Mutating an antibody Fv against a DUF4160 domain-containing protein from Burkholderiales

Target sequence: MKPKIAWVILNMPAVLPPFRAWRIVIYPNDHRPPHVHVLGVEEHARFELLCDLARVKLYSQKGFTLQQLRQLAAYLTRHIGQLCQQWENIHG

Starting Fv, numbered sequentially along each chain: VH: QVQLVQSGAEVKKPGASVKLSCKASGYTLTDHALNWVRQAPGQGLEWIGRINVKARKTSYAQKFQGRATLTADESTSTAYMELSSLRSEDTAVYFCARIAVGLFGYYTDYWGQGTLVTVSS VL: DIQMTQSPSSLSASVGDRVTITCRASQSVGYDLNWYQQKPGKAPKLLIYASKKLQSGVPSRFSGSGSGTDFTLTISSLQPEDFATYYCQQNYYTPTTFGQGTKVEIK

Folding the sequences together gives this model.
Amino acid sequence: MKPKIAWVILNMPAVLPPFRAWRIVIYPNDHRPPHVHVLGVEEHARFELLCDLARVKLYSQKGFTLQQLRQLAAYLTRHIGQLCQQWENIHG
Amino acid sequence: QVQLVQSGAEVKKPGASVKLSCKASGYTLTDHALNWVRQAPGQGLEWIGRINVKARKTSYAQKFQGRATLTADESTSTAYMELSSLRSEDTAVYFCARIAVGLFGYYTDYWGQGTLVTVSS
Amino acid sequence: DIQMTQSPSSLSASVGDRVTITCRASQSVGYDLNWYQQKPGKAPKLLIYASKKLQSGVPSRFSGSGSGTDFTLTISSLQPEDFATYYCQQNYYTPTTFGQGTKVEIK
């Protein structure tokens, strides 16, 4: 599991600039509902893109504090239009 | 302090249209999407649609597509729902309700008082 | 569209009783389930969101549980102000859909 995740991180382009040390990526093999992955060395989270609400919500995570997740949600929300467009470009 | 104040009761004939208003106070209208939900007498809740003014997006339940129109006027902090080609089964209380989005999901945290629309011959 | 089925449709209970209401989704909705209370002539009021998170100002006797397709609202000790109709709502799929309601009446 860990080697496959590391391989995907290295081979997937980020969809936004990193938030601190955490990469924001959309996997080409993921299915709806629209979502992004937030990846650190030991951290991971999935956020759903609520595109018609212009917001995100947390789907799953490991290794983040609640405050970090709120900051991530705020960052992703500021870029929600771009993220929703990139999801559709990849999966539309 | 957050309030959604809806327009007064309406009585309509079949085939007419109705336009209901929902005035928001205590928050900025563009900061939250709004749901429109109706409840026929003695029945449960039925989602009509939602509007996100900031994102300029609307969504409708299929049953209301083409009959319902959701709009908003930011300058008056007022949302509107228009329903056309009214039938007797459209008799219901119509609610506007504010959508809040938290980290773990979204929900309707404030509701208007409801507007009764009666459609009768 | 996702169908939400509540059980029971109605129940009679006394003050102090433990009340359990269930909600079943026709497909998995994860944790994206809300519970509302509605009294006659009034707008619904949010009780629980994200399956188990208590809305601010809601008494702690209300709790929610479940994920996927099966969800439960529990009132640990029924109070006079709790006689109302309760609705679940899924927010995972569009359109959002509500259960048919569960009426809680005085025995």

All structures and binding outcomes described here were predicted computationally, not measured.

The first variant was light-chain Y31->R, in CDR-L1, where the tyrosine had no consistent contact with the target. It was predicted to improve binding and became the incumbent. The arginine hydrogen-bonded to the backbone of target Y59, so its long reach and hydrogen-bond donors probably put an idle position to work.

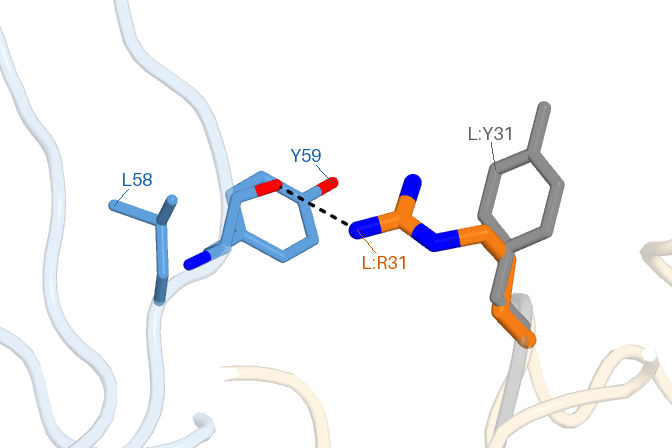
Light-chain Y31->R beside target L58 and Y59, with the old side chain in gray, the new one in orange and target residues in blue. Throughout, dashed lines are the polar contacts of just the one model drawn; a bond that most other predictions lack is treated as absent in the text.

Next came heavy-chain V101->E + G102->W + L103->D, in CDR-H3, with light-chain D32->Y. V101 had rested against target R55, and G102 had grazed V56 and K57. L103 had paired its backbone with target L58 while packing against L58 and L69. Light-chain D32 had formed a salt bridge with target K57, close to the like-charged E48. The set was predicted to be very harmful, and the complex could not be modelled reliably. Putting a charge among leucines and removing a salt bridge were both plausible causes.

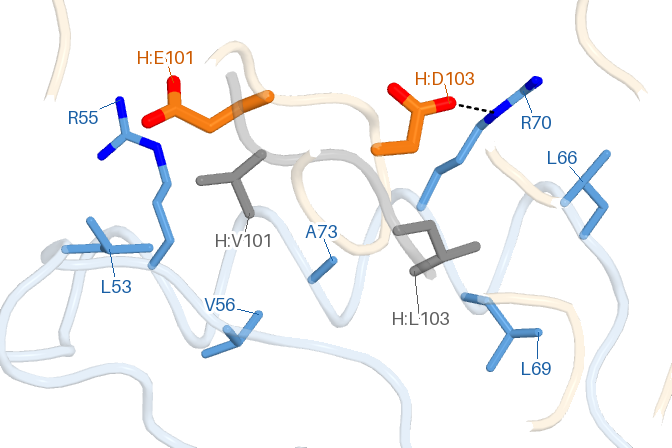
Heavy-chain L103->D and V101->E with target L53, R55, V56, L66, L69, R70 and A73.

Heavy-chain K57->E reversed the charge of a CDR-H2 lysine that had hydrogen-bonded to the backbone of target C51 and lain against D52. It was predicted to impair binding. The glutamate only brushed those residues, and hydrogen bonds from heavy-chain N52 to target L53, heavy-chain S59 to target D52 and light-chain R31 to target Y59 disappeared. Glutamate cannot donate a hydrogen bond as lysine does, and it was probably repelled by D52.

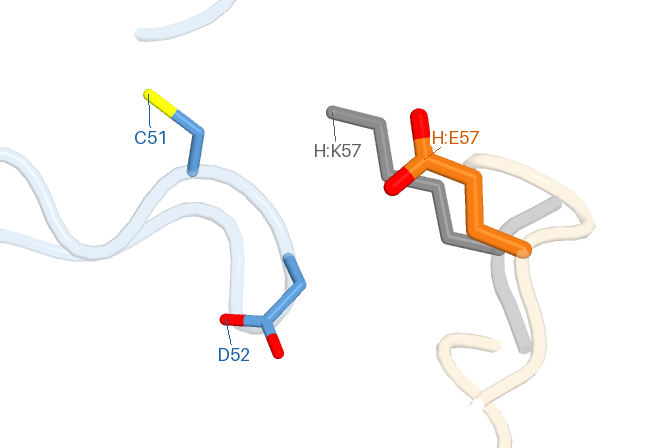
Heavy-chain K57->E next to target C51 and D52.

Heavy-chain Y106->R replaced a CDR-H3 ring that had sat against target L50 and L53. This was predicted to impair binding severely, leaving no dependable arrangement of the complex. A charged side chain was likely a poor substitute for a broad aromatic face against these leucines.

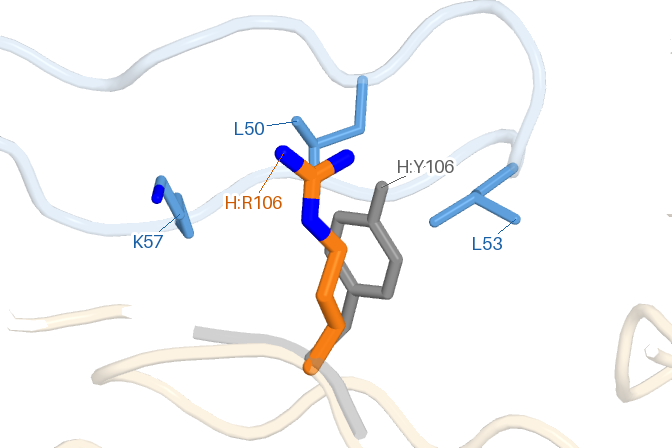
Heavy-chain Y106->R with target L50, L53 and K57.

Another variant combined heavy-chain R50->M + A55->K + S59->W + G102->I. In CDR-H2, R50 had made a salt bridge and S59 a hydrogen bond with target D52. A55 had only skimmed target A54, as G102 had V56 and K57. The combination was predicted to be strongly harmful, and its placement on the target was uncertain. Stripping polar partners from D52 may have contributed, though no mutation could be singled out.

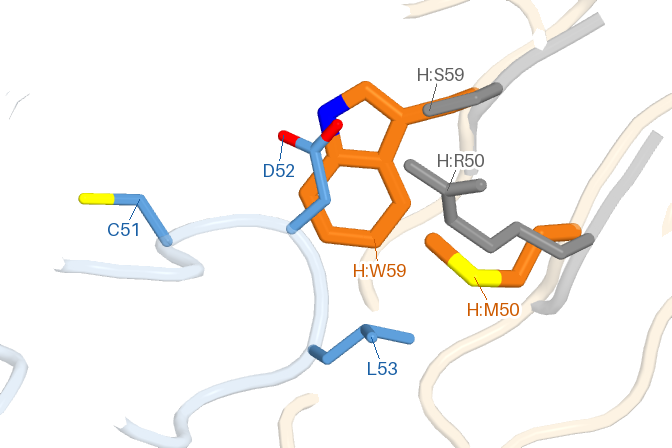
Heavy-chain R50->M and S59->W around target C51, D52 and L53.

Light-chain D32->Y was then tried alone, exchanging the aspartate near target K57 and E48 for a large neutral ring. It was predicted to be very harmful even without its earlier companions, and gave no trustworthy structure. The lost salt bridge to K57 probably outweighed any relief from repulsion by E48, and bulk may have added to the cost.

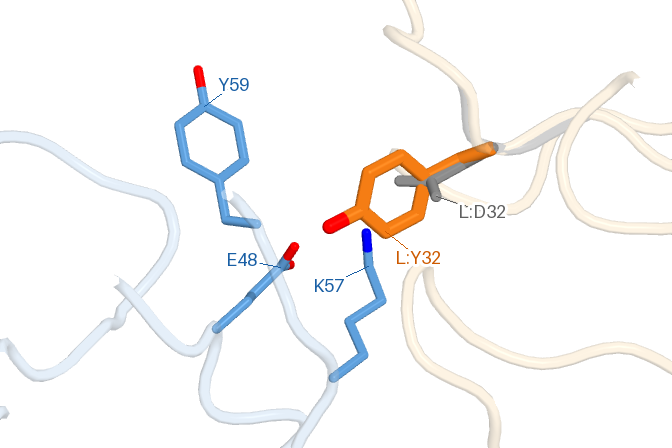
Light-chain D32->Y, overlaid on the earlier design's pose, with target E48, K57 and Y59.

Heavy-chain A33->M lengthened a CDR-H1 residue that had been in faint contact with target L53. The change was predicted to impair binding greatly, and the Fv could not be placed with confidence. Methionine suits leucine chemically, so the likelier problem was a lack of room.

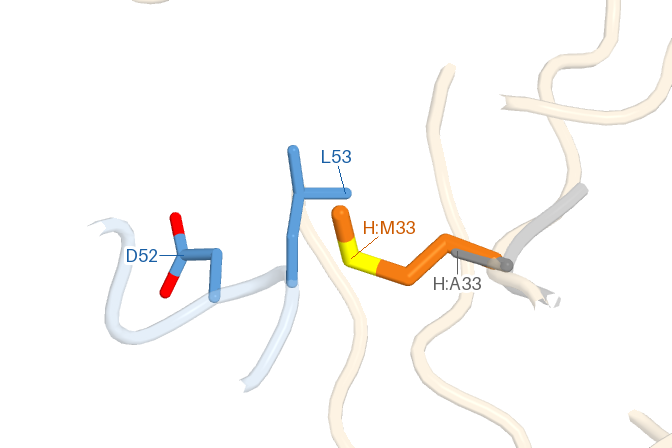
Heavy-chain A33->M, superimposed on the earlier design's pose, near target D52 and L53.

Heavy-chain V101->A trimmed the valine that had leaned on target R55. It was predicted to be highly harmful. Alanine still touched R55, but heavy-chain F104 lost its contact with target L58. The branched valine may have braced CDR-H3, although the contacts did not fully explain so large an effect.

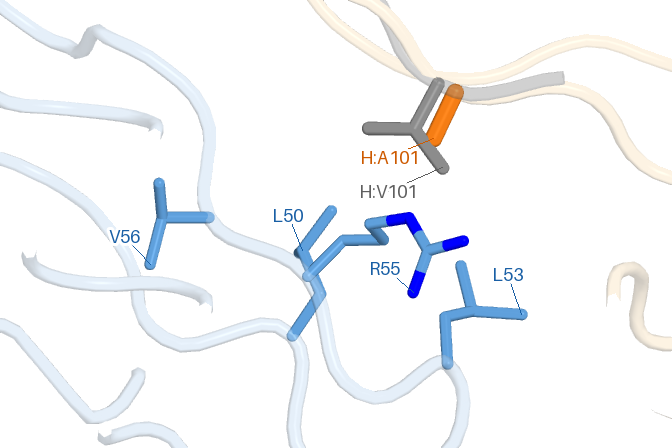
Heavy-chain V101->A among target L50, L53, R55 and V56.

Light-chain D32->G removed the side chain that had paired with target K57. This was predicted to impair binding sharply. Glycine made no lasting contact, and elsewhere heavy-chain K57 let go of target C51, heavy-chain F104 of target L58, and light-chain R31 of target Y59. With both a tiny and a bulky replacement faring badly, the salt bridge itself appeared to matter, perhaps by holding the Fv in position.

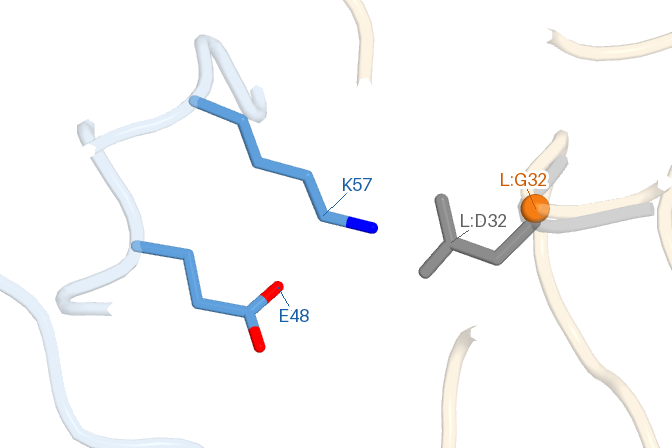
Light-chain D32->G with target E48 and K57.

Heavy-chain L103->F enlarged the leucine that had nestled against target L58 and L69 and bonded backbone to backbone with L58. It was predicted to be severely harmful, with no reliable model of the complex. Since phenylalanine is also hydrophobic, shape was the probable issue: a rigid ring may not fit where the backbone must stay close to the target's strand.

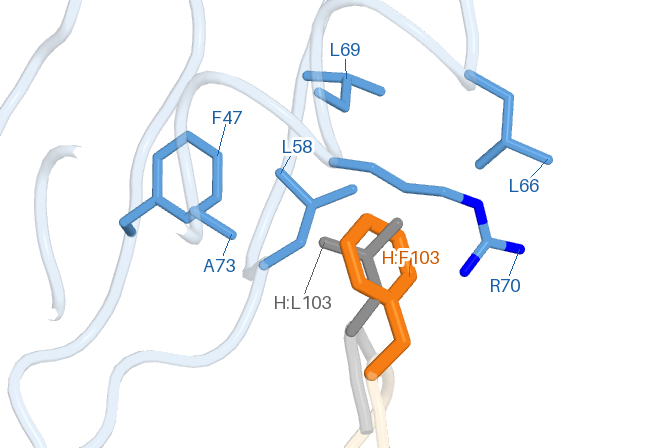
Heavy-chain L103->F surrounded by target F47, L58, L66, L69, R70 and A73.

Heavy-chain R50->E + S59->D + Y106->K were tried with light-chain R31->E. R50 and S59 had held target D52, Y106 had covered L50 and L53, and R31 had bonded to the Y59 backbone. Together they were predicted to impair binding heavily, and no convincing complex emerged. Acids beside D52, a charge against leucines and the loss of a hydrogen-bond donor could each have played a part.

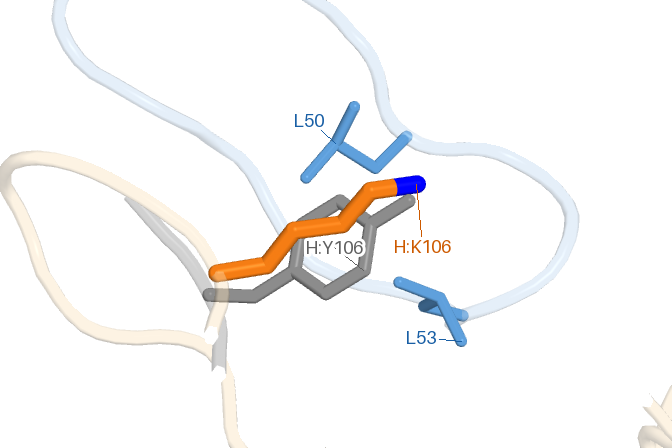
Heavy-chain Y106->K facing target L50 and L53.

Heavy-chain Y106->L offered target L50 and L53 an aliphatic partner in place of the tyrosine they had touched. It was predicted to be very harmful, and the binding mode was left unresolved. Taken with the arginine and lysine variants, this suggested that the site needed the ring's size and flat shape, beyond hydrophobicity alone.

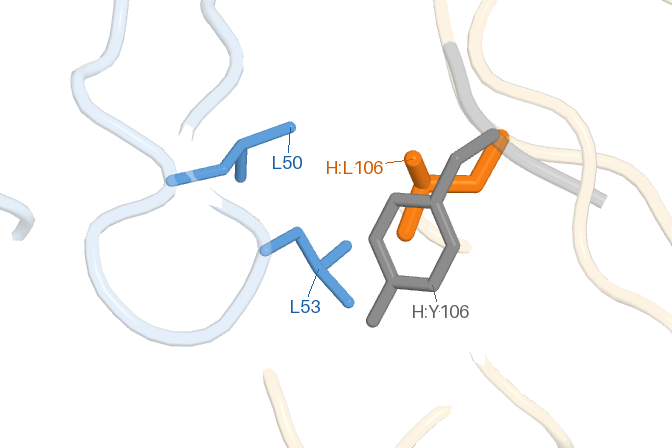
Heavy-chain Y106->L alongside target L50 and L53.

Light-chain Y92->R changed a CDR-L3 tyrosine that had lain against P33, in a target loop. It was predicted to be helpful and became the incumbent. The arginine kept the P33 contact, reached target Y59 and formed a salt bridge with E48. That pairing probably outweighed both its closeness to the positive target K57 and the loss of the hydrogen bond from heavy-chain S59 to target D52.

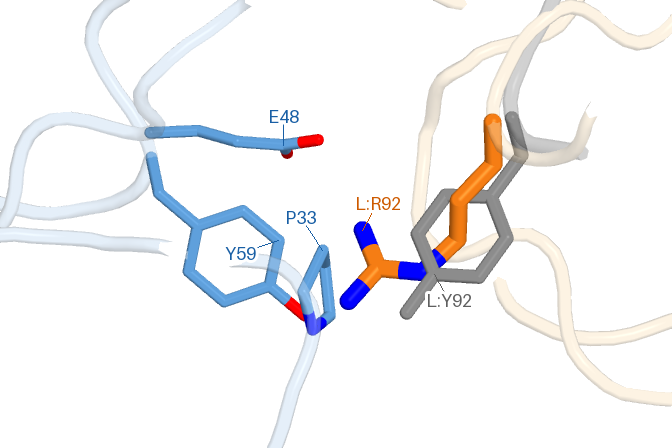
Light-chain Y92->R with target P33, E48 and Y59.

Heavy-chain N52->L + S59->E + G105->P were combined with light-chain D32->S. N52 had hydrogen-bonded to the backbone of target D52 and L53. S59 now only grazed target D52, G105 lay lightly against target K57, and D32 still held its salt bridge to that lysine. The variant was predicted to be strongly harmful and yielded no credible pose. This fitted the other replacements of D32, but lost hydrogen bonds, an acid near D52 or a proline in CDR-H3 could also have been responsible.

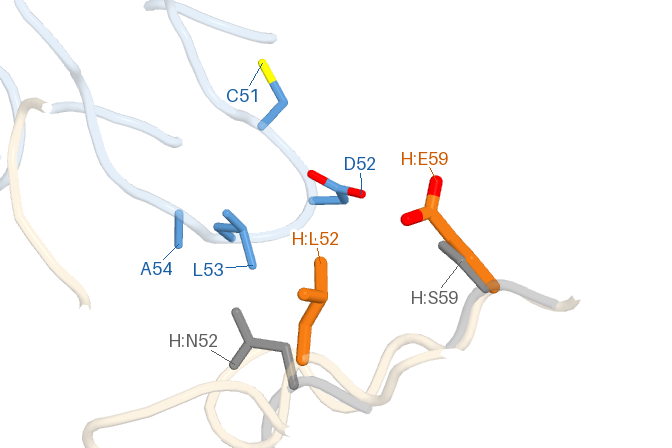
Heavy-chain N52->L and S59->E, laid over the earlier design's pose, with target C51, D52, L53 and A54.

Heavy-chain F104->V + T108->S were paired with light-chain G30->V + Q55->E. F104, in CDR-H3, had packed against target L58 and L66, while the others had no persistent target contact. The set was predicted to improve binding and became the incumbent. Heavy-chain V104 kept L58 but gave up L66, light-chain V30 settled against target Y59, and heavy-chain S108 and light-chain E55 stayed out of contact. The new nonpolar packing on Y59 may have helped, but no mutation was tested separately.

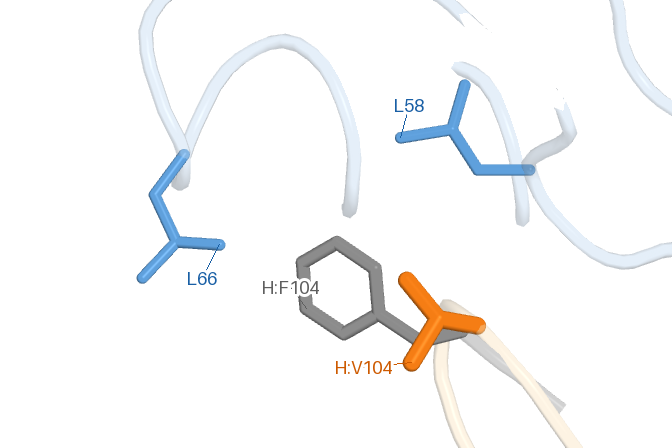
Heavy-chain F104->V beside target L58 and L66.

That variant was the best overall, carrying heavy-chain F104->V + T108->S and light-chain G30->V + Y31->R + Q55->E + Y92->R. It was predicted to bind far better than the starting Fv. In its confidently modelled interface, heavy-chain S59 again hydrogen-bonded to target D52, and light-chain R92 kept its salt bridge to E48.

Final sequence: VH: QVQLVQSGAEVKKPGASVKLSCKASGYTLTDHALNWVRQAPGQGLEWIGRINVKARKTSYAQKFQGRATLTADESTSTAYMELSSLRSEDTAVYFCARIAVGLVGYYSDYWGQGTLVTVSS VL: DIQMTQSPSSLSASVGDRVTITCRASQSVVRDLNWYQQKPGKAPKLLIYASKKLESGVPSRFSGSGSGTDFTLTISSLQPEDFATYYCQQNRYTPTTFGQGTKVEIK

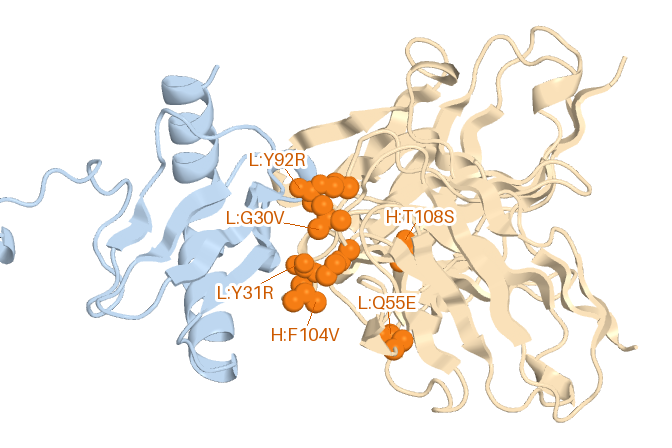
The whole final complex, with the target in pale blue, the Fv in pale orange and side chains that differ from the start as orange spheres.

Around target C51, D52 and L53, the predictions favored positive charges and hydrogen-bond donors, supplied by heavy-chain R50, N52, K57 and S59. They favored closely fitted hydrophobic side chains nearby: heavy-chain I99 on target L53, an aromatic Y106 on L50 and L53, a branched V101 on R55, and L103 on L58 and L69, with its backbone paired to L58. Heavy-chain position 104 could be as small as valine, at least alongside the accompanying mutations.

On the light chain, the predictions favored an aspartate at 32 for target K57, an arginine at 92 for E48 and an arginine at 31 for the Y59 backbone, with a valine at 30 as a possible further help. They disfavored acids near target D52, losing the salt bridge to target K57, added bulk at heavy-chain 33 or 103, trimming heavy-chain V101, and giving up the ring at heavy-chain 106.